How does a protein grip a surface where exposed backbone and hydrophobic side chains sit beside a loop crowded with opposite charges? That is the problem posed by this site on a bacterial FHA domain-containing protein, and the binder facing it is an antibody Fv. All structures and binding effects here come from a computer model, not from measurements.

Target: MSTAAVMSSGFPGPDRRRHRVYVTRNTEYHFRDGFCVAVRDRRTGDFLRGHLALRRRIHGGLKFYLNGAIVPNPGDPQPGEALYFAYEGRDLVTSPLERVDRPEKVLVESYPPLS

Starting design: VH: EVQLVESGGGLVQPGGSLRLSCAASGFPFGFSAMNWVRQAPGKGLEWVGEILSKSGGYTTHYAESVKGRFTISRDDSKNSLYLQMNSLKTEDTAVYYCARSYLYDDGRGYAVIILDPWGQGTTVTVSS VL: DIVMTQTPLSLSVTPGQPASISCKSSQSVLDSNGATQLNWVLQKPGQSPQRLIYEVSNRFSGVPDRFSGSGSGTDFTLKISRVEAEDVGVYYCMQGLSLPTFGQGTKLEIK

Backbone model:
């Protein structure tokens, strides 16, 4: 939930509570309402069309330990956890998450169409 | 913590049947692809087969060495994976592991198949 | 099926010395998306297999940097720059291009 201070300012922006960006080593995964709507390469700044994660829902985060243990987090993924989401009969798993951001309105408006 | 626990191994005569189970916990089993992999005594790993999740139509694939004799099934309401083994041969003697599989992508839109984690294994011995 | 051939099948190494393991595939394991479906798996004594390296050369998080993978086409190599006691186990290469197949395994032991 965005802070009440944002709503109380009288300057409504885009509903940033609906949007999240999960940032991994190489990739930004941009989400709206729990679905991946854009993927951006961190090195080039380009949006990657046709990426496997597009249109997928996050299942949560996964923490991998040196002893081989895997500990899932069914809630919001945290830094140090891989993202995971369904892809055609298998889970898709990413590199570990570095941070979670809320995107600026201008960036959200620049997302390429999904179709 | 993700856990996979195999059971149902034992001693069986050639031509017999055996059913293995794999109990899964600590993850949403119904979204994951599952595999059986075996390891004969003193030998390496041999992939046996897979079953995809519901979103993949529960599609199965088998190694040629077991095709027609083994059947993989799953029950998502019980978080359980099964291996029905028929017409067993002495060369089927092995430790049988269940393993989760996933697609791993380092962010470039390419994905490689990873089997992880693996259960502890259950031993099947086929002998007269 | 794609046959994966490992050499050597057994390797005995003095601690602190390097180790090198070869894996050859019977055909290319490069998929149509440009991924080389070649991974390395480690089975430590008394344990189940665990992930080590994906797509030829990439270490999973938590894998020490003394492990490195290389190769292309059908020839692949896993190297350990300085073997430690915790590295003991059996190393398998695995292809995921088609139905998965493993190499025979290379047993690494400490002298």
């Amino acid at each position: 939930m965005s802070t009440a201070a944002v709503m109380s300012s009288g300057f409504p922006g885009p509903d940033r509570r609906r949007h999240r960006v999960y940032v991994t080593r190489n990739t930004e995964y941009h989400f709206r309402d729990g679905f991946c709507v854009a993927v951006r390469d961190r090195r080039t700044g380009d949006f990657l069309r046709g990426h496997l994660a597009l249109r997928r829902r996050i299942h949560g985060g996964l923490k991998f330990y040196l002893n081989g243990a895997i500990v899932p987090n069914p809630g919001d993924p945290q830094p140090g956890e891989a993202l995971y989401f369904a892809y055609e009969g298998r889970d898709l798993v990413t590199s570990p998450l570095e941070r979670v951001d809320r995107p600026e309105k201008v960036l959200v408006e620049s997302y390429p169409p999904l179709s | 913590e993700v856990q996979l626990v195999e059971s149902g191994g034992g001693l069986v005569q050639p031509g017999g049947s055996l059913r293995l189970s794999c109990a899964a916990s600590g993850f949403p089993f119904g979204f994951s692809a599952m595999n059986w992999v075996r390891q004969a005594p003193g030998k390496g790993l041999e992939w046996v087969g897979e079953i995809l999740s519901k979103s993949g139509g529960y599609t199965t694939h088998y190694a040629e060495s077991v095709k027609g004799r083994f059947t993989i099934s799953r029950d998502d309401s019980k978080n359980s994976l099964y291996l029905q083994m028929n017409s067993l041969k002495t060369e089927d003697t092995a430790v049988y592991y269940c393993a989760r599989s996933y697609l791993y992508d380092d962010g470039r839109g390419y994905a490689v198949i990873i089997l992880d984690p693996w259960g502890q294994g259950t031993t099947v011995t086929v002998s007269s | 099926d794609i046959v994966m051939t490992q050499t050597p099948l057994s390797l005995s190494v003095t601690p602190g010395q390097p180790a090198s393991i070869s894996c050859k595939s019977s055909q290319s394991v490069l998929d149509s998306n440009g991924a080389t479906q070649l991974n390395w798996v480690l089975q430590k004594p008394g344990q189940s297999p665990q992930r080590l390296i994906y797509e030829v050369s990439n270490r999973f998080s938590g894998v020490p940097d003394r492990f490195s993978g290389s190769g292309s086409g059908t020839d692949f190599t896993l190297k350990i720059s300085r073997v430690e006691a915790e590295d003991v186990g059996v190393y398998y290469c695995m292809q995921g291009l088609s139905l998965p197949t493993f190499g025979q395994g290379t047993k690494l032991e400490i002298k």

Binder residues carry H: or L: for the heavy or light chain, and target residues have no prefix. Numbering is sequential along each chain.

At the start, CDR-H3 pairs its backbone with Asp91 and Val93, CDR-H2 holds Gly89, and H:Glu50 forms a salt bridge with Arg90. Each variant is built on the best design so far, the incumbent, and compared with it.

Problem: H:Gly107 in CDR-H3 hydrogen-bonds through its backbone to Thr27. What does H:G107K do?

Solution: It is predicted to be neutral, and the incumbent stays. The lysine rests against Asn26 while H:Asp106 takes over the bond to Thr27, so the loop seems to trade comparable contacts.

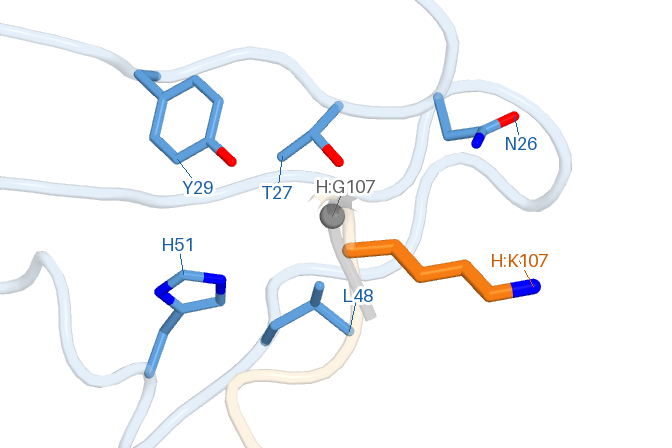
H:G107K, with the old residue gray, the new one orange, and target residues including Asn26 and Thr27 blue. In every panel, a dashed line is a polar contact in that particular model; the discussion ignores those that don't recur across predictions.

Problem: Asp91 has a hydrogen bond with H:Ser32 in CDR-H1 and a salt bridge with H:Arg100 in CDR-H3. What follows from H:S32T and H:R100Y?

Solution: The variant ranks higher and becomes the incumbent. The tyrosine hydrogen-bonds to Asp91, the threonine only grazes it, and H:Ser55 gains a bond to the Tyr87 backbone. Asp91 apparently does not need a charged partner, though neither substitution can be credited alone.

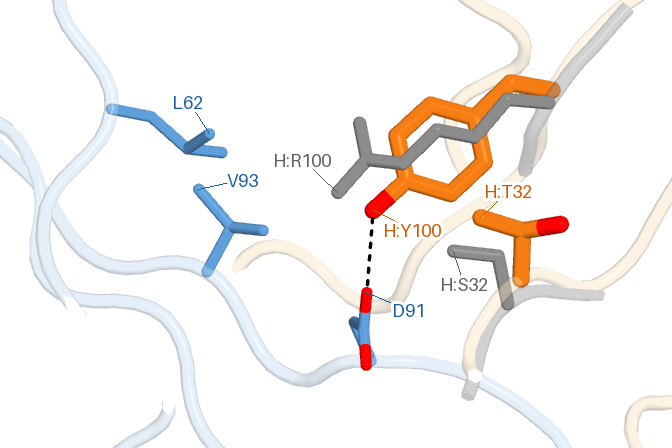
H:R100Y and H:S32T with Leu62, Asp91 and Val93.

Problem: In CDR-H3, H:Ser101 hydrogen-bonds to Arg90, and H:Tyr104 lies over Val93 and Thr94. How do the bulkier H:S101Y and H:Y104W fare?

Solution: Predicted binding is weaker, so both are dropped. The new rings keep those contacts and add packing on Arg90 and Ser95, but H:Ser55 loses its bond to Tyr87. The bulk may nudge neighboring loops out of place.

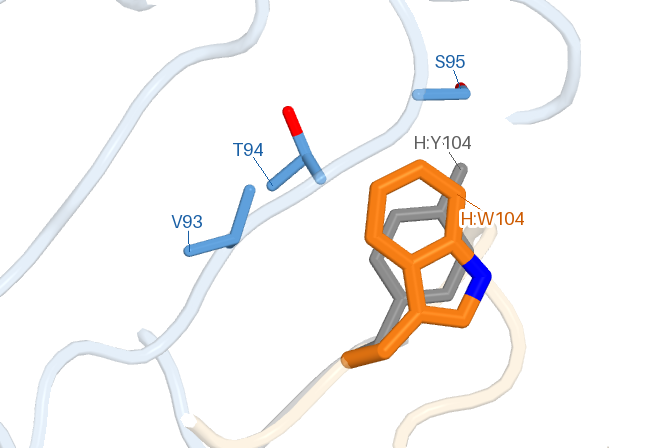
H:Y104W with Val93, Thr94 and Ser95.

Problem: H:Ala33 touches Arg90, H:Ser53 bonds to Gly89, H:Tyr100 bonds to Asp91, and H:Ala111 brushes Leu52 and Leu92. What about H:A33G, H:S53K, H:Y100R and H:A111T together?

Solution: This variant ranks far lower and is discarded. The model cannot place it reliably on the target, so there are no contacts to explain the drop.

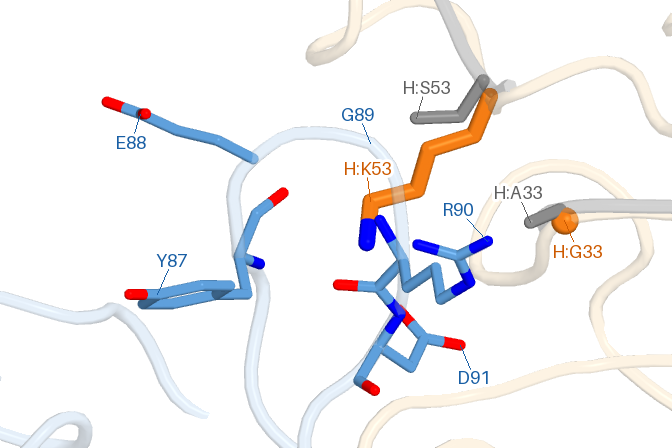
H:S53K and H:A33G laid onto the earlier design's pose, with Tyr87 through Asp91.

Problem: H:Leu31 would replace a phenylalanine lying against His59, while H:Arg108 skims His51, and L:Ser98 and L:Pro100 in CDR-L3 make no lasting target contact. What comes of H:F31L, H:R108F, L:S98T and L:P100I?

Solution: The design is predicted to bind more tightly, and all four are carried forward. H:Leu31 still meets His59, and H:Phe108 settles against Asn26. That packing, or removing a positive charge that began near Arg43, may help, but the effects are not separated.

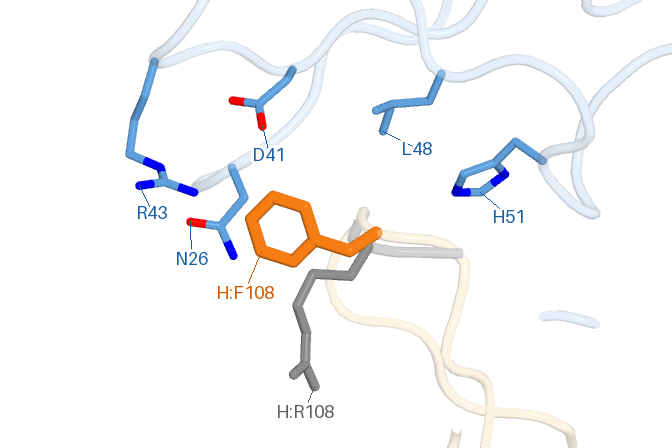
H:R108F with Asn26, Arg43 and His51.

Problem: In CDR-H3, the H:Gly109 backbone bonds to His51, and H:Asp116 lightly touches Phe64 and Ile70. What do H:G109A and H:D116S change?

Solution: Predicted binding is far weaker, and the incumbent stands. Both H:Ala109 and H:Gly107 lack the earlier bonds to His51, and H:Phe108 leaves Asn26. This turn may need glycine's backbone freedom, although losing the aspartate could also matter.

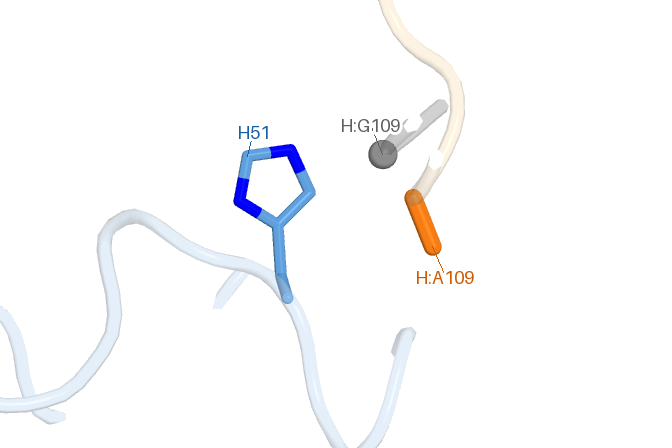
H:G109A with His51.

Problem: H:Leu103 nestles among Tyr87, Arg90 and Leu92, and H:Ile113, also in CDR-H3, leans on Arg90. What happens when H:L103I and H:I113L swap these isomers?

Solution: The pair is inferior by the score and is not kept. Both positions retain their partners, yet H:Gly107 and H:Gly109 lose their bonds to His51. Altered branching may reshape the loop between them.

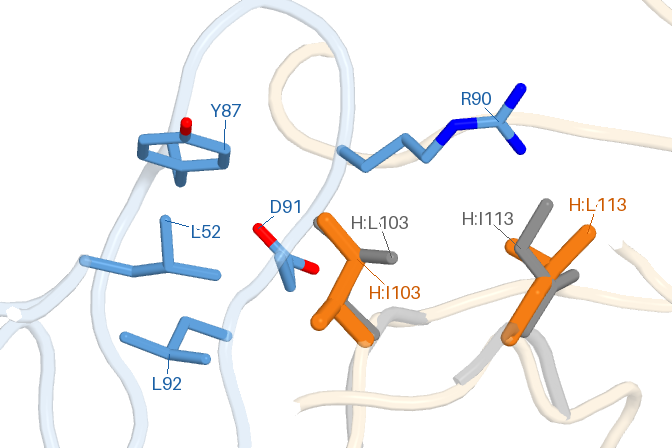
H:L103I and H:I113L with Tyr87, Arg90 and Leu92.

Problem: H:Ser53 in CDR-H2 bonds to the Gly89 backbone through both its own backbone and its hydroxyl. How does H:S53F compare?

Solution: It ranks about the same, so serine stays. The backbone bond survives and the ring spreads over Ala86, Arg90 and Asp91, but the hydroxyl bond goes, as do the contacts of H:Ser101 and H:Ile113 with Arg90. Gains and losses plausibly cancel.

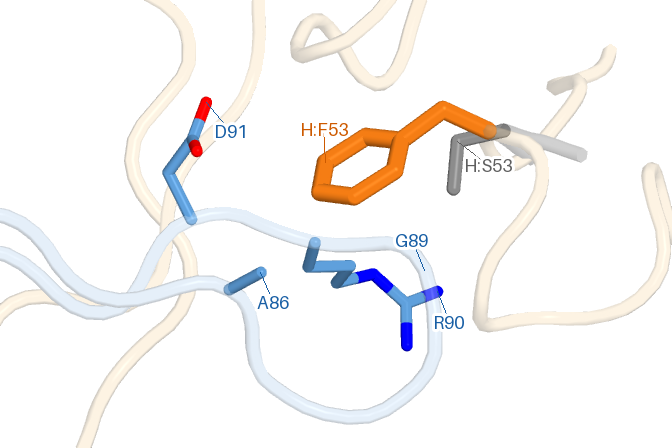
H:S53F with Ala86, Gly89, Arg90 and Asp91.

Problem: H:Gly109 meets His51 with a backbone hydrogen bond. What does H:G109I do by itself?

Solution: The substitution is predicted to be deleterious and is rejected. Isoleucine lies against Leu48 and His51, but the bonds from this position and H:Gly107 to His51 disappear. New packing does not appear to repay the disturbed turn.

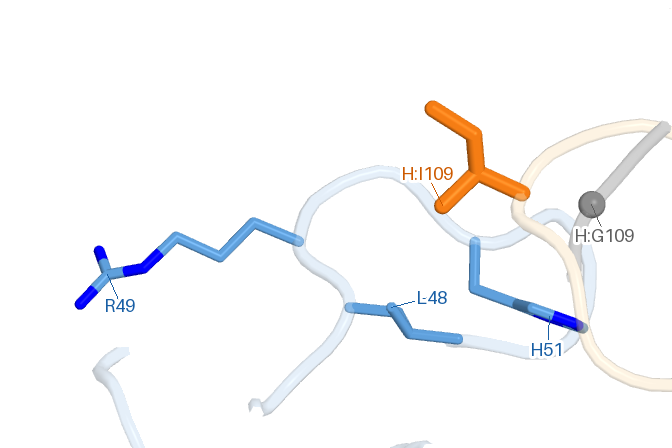
H:G109I with Leu48, Arg49 and His51.

Problem: H:Phe29 in CDR-H1 has no consistent contact with the target. What is the effect of H:F29S?

Solution: Predicted binding is stronger, making this the incumbent. The serine makes no steady contact either, while H:Leu52 gains packing on Arg90. The contacts do not really explain the result, though CDR-H1 may settle differently without the ring.

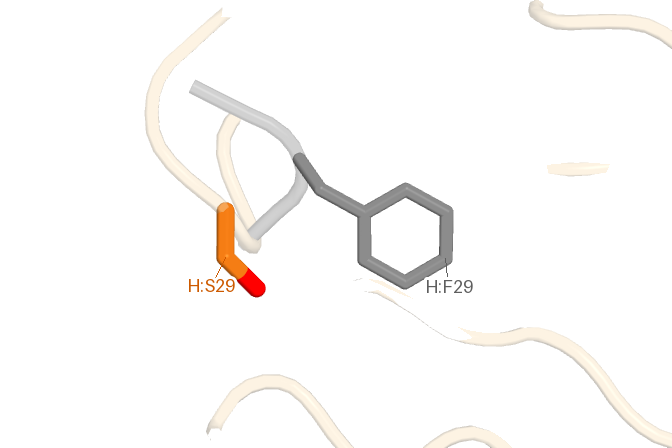
H:F29S, with no target residue near enough to draw.

Problem: H:Asp106 in CDR-H3 has a salt bridge with Arg25 and a backbone bond to Asn26, while L:Ser61 in CDR-L2 grazes Leu66. Where do H:D106N and L:S61D lead?

Solution: The variant is about level by the score and is not adopted. Asparagine keeps the backbone bond without the salt bridge, and L:Asp61 stays peripheral. The charge pair may contribute little, unless the two substitutions offset each other.

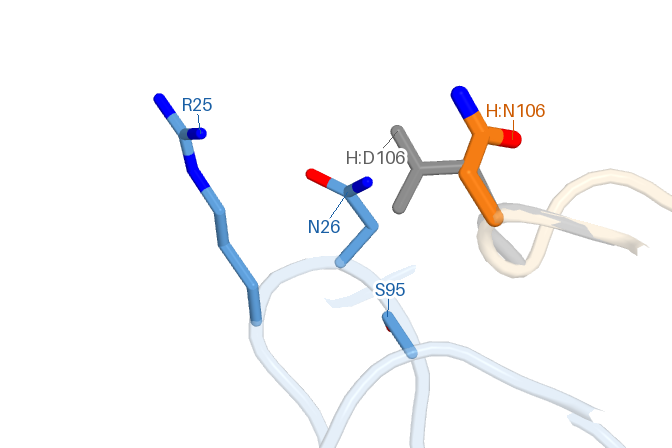
H:D106N with Arg25, Asn26 and Ser95.

Problem: In CDR-H3, H:Tyr102 covers Val93 and H:Gly109 bonds to His51. What results from H:Y102V with H:G109L?

Solution: The design is predicted to bind far more weakly and is set aside. Valine still reaches Val93, while leucine exchanges the backbone bond for packing on Leu48, Gly50 and His51. H:Phe108 leaves Asn26 and bonds to His51. A need for glycine fits again, though the missing tyrosine ring may share the blame.

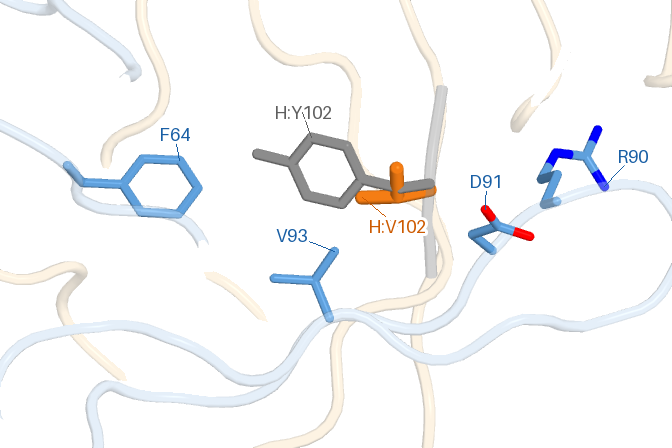
H:Y102V with Phe64, Arg90, Asp91 and Val93.

Problem: H:Leu31 touches His59 and Tyr84, H:Ala33 and H:Ile113 touch Arg90, and H:Ser55 bonds to the backbones of Tyr87 and Gly89. How do H:L31F, H:A33G, H:S55G and H:I113L perform?

Solution: They rank lower, leaving the incumbent unchanged. H:Phe31 meets Leu62 and Tyr84, and H:Leu113 keeps Arg90, but H:Gly33 loses its packing there and H:Gly55 has no hydroxyl to offer. Trimming these small side chains may loosen the hold on the target's loop.

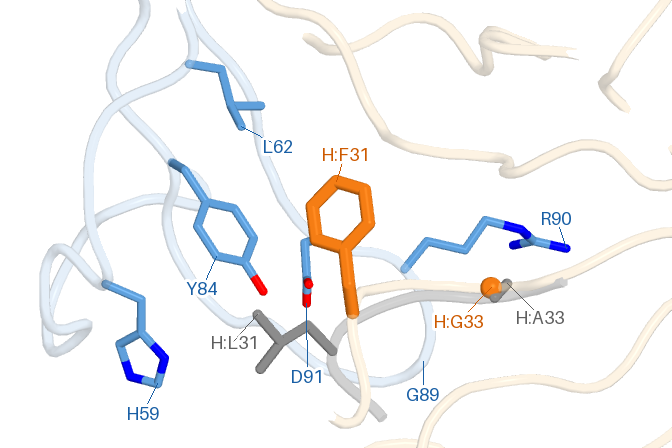
H:L31F and H:A33G with His59, Leu62, Tyr84, Gly89 and Arg90.

Problem: H:Thr32 bonds to Asp91, H:Asp105 bonds to His51 and Val93, H:Phe108 rests on Asn26, and L:Asn33 in CDR-L1 brushes Leu52. What do H:T32S, H:D105A, H:F108R and L:N33K bring?

Solution: The combination is predicted to be deleterious, and none of it is retained. Serine preserves the Asp91 contacts and lysine reaches Leu52. Alanine pairs its backbone with Val93 and Ser95 but gives up His51, as does H:Gly109, and arginine sits close to Arg43. Lost bonds and charge repulsion are both plausible causes.

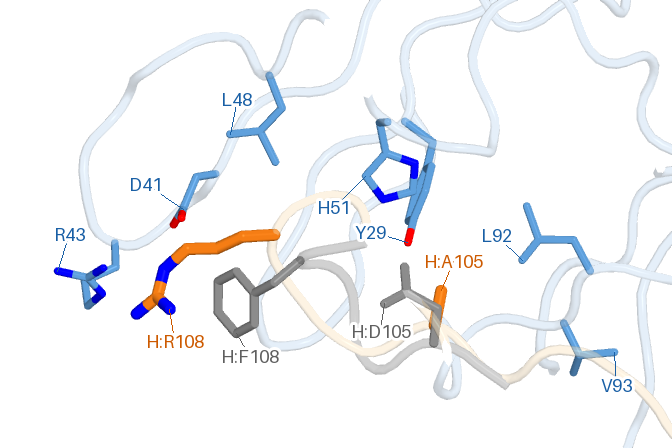
H:D105A and H:F108R with Arg43, His51 and Val93.

The best design overall carries H:F29S, H:F31L, H:S32T, H:R100Y, H:R108F, L:S98T and L:P100I. It ranks far higher than the start, and its interface is predicted with confidence.

Final design: VH: EVQLVESGGGLVQPGGSLRLSCAASGFPSGLTAMNWVRQAPGKGLEWVGEILSKSGGYTTHYAESVKGRFTISRDDSKNSLYLQMNSLKTEDTAVYYCAYSYLYDDGFGYAVIILDPWGQGTTVTVSS VL: DIVMTQTPLSLSVTPGQPASISCKSSQSVLDSNGATQLNWVLQKPGQSPQRLIYEVSNRFSGVPDRFSGSGSGTDFTLKISRVEAEDVGVYYCMQGLTLITFGQGTKLEIK

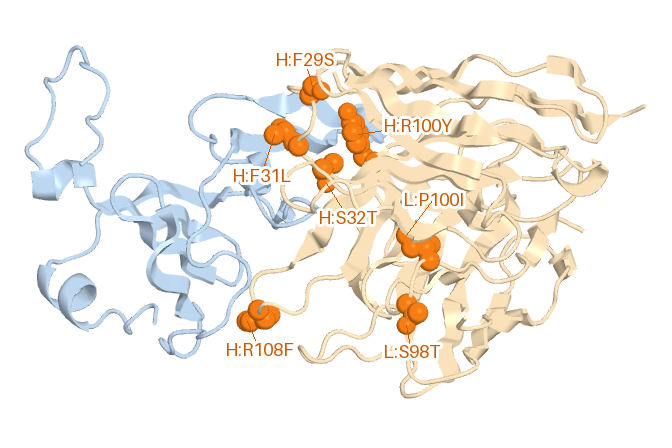
The final complex, with the target pale blue, the binder pale orange, and side chains that differ from the start as orange spheres.

The predictions favor an interface carried by the heavy chain. In CDR-H3, H:Leu103 and H:Asp105 pair with the backbone at Asp91 and Val93, while H:Tyr102 and H:Tyr104 cover Val93. Arg90 takes an acidic partner in H:Glu50, with hydrophobic support from H:Leu52 and H:Ile113. Small residues at H:Ala33, H:Ser55 and H:Ser101 suit that same target loop. Near His51, the favored turn keeps H:Asp105 and especially H:Gly109, since every variant replacing that glycine ranks lower.

The model also prefers H:Ser29 to phenylalanine and, on evidence from combined substitutions only, H:Tyr100 and H:Phe108 to arginines. It argues against positive charge near Arg43, against swapping the branching at H:Leu103 and H:Ile113 together, and against extra packing bought at the cost of backbone hydrogen bonds.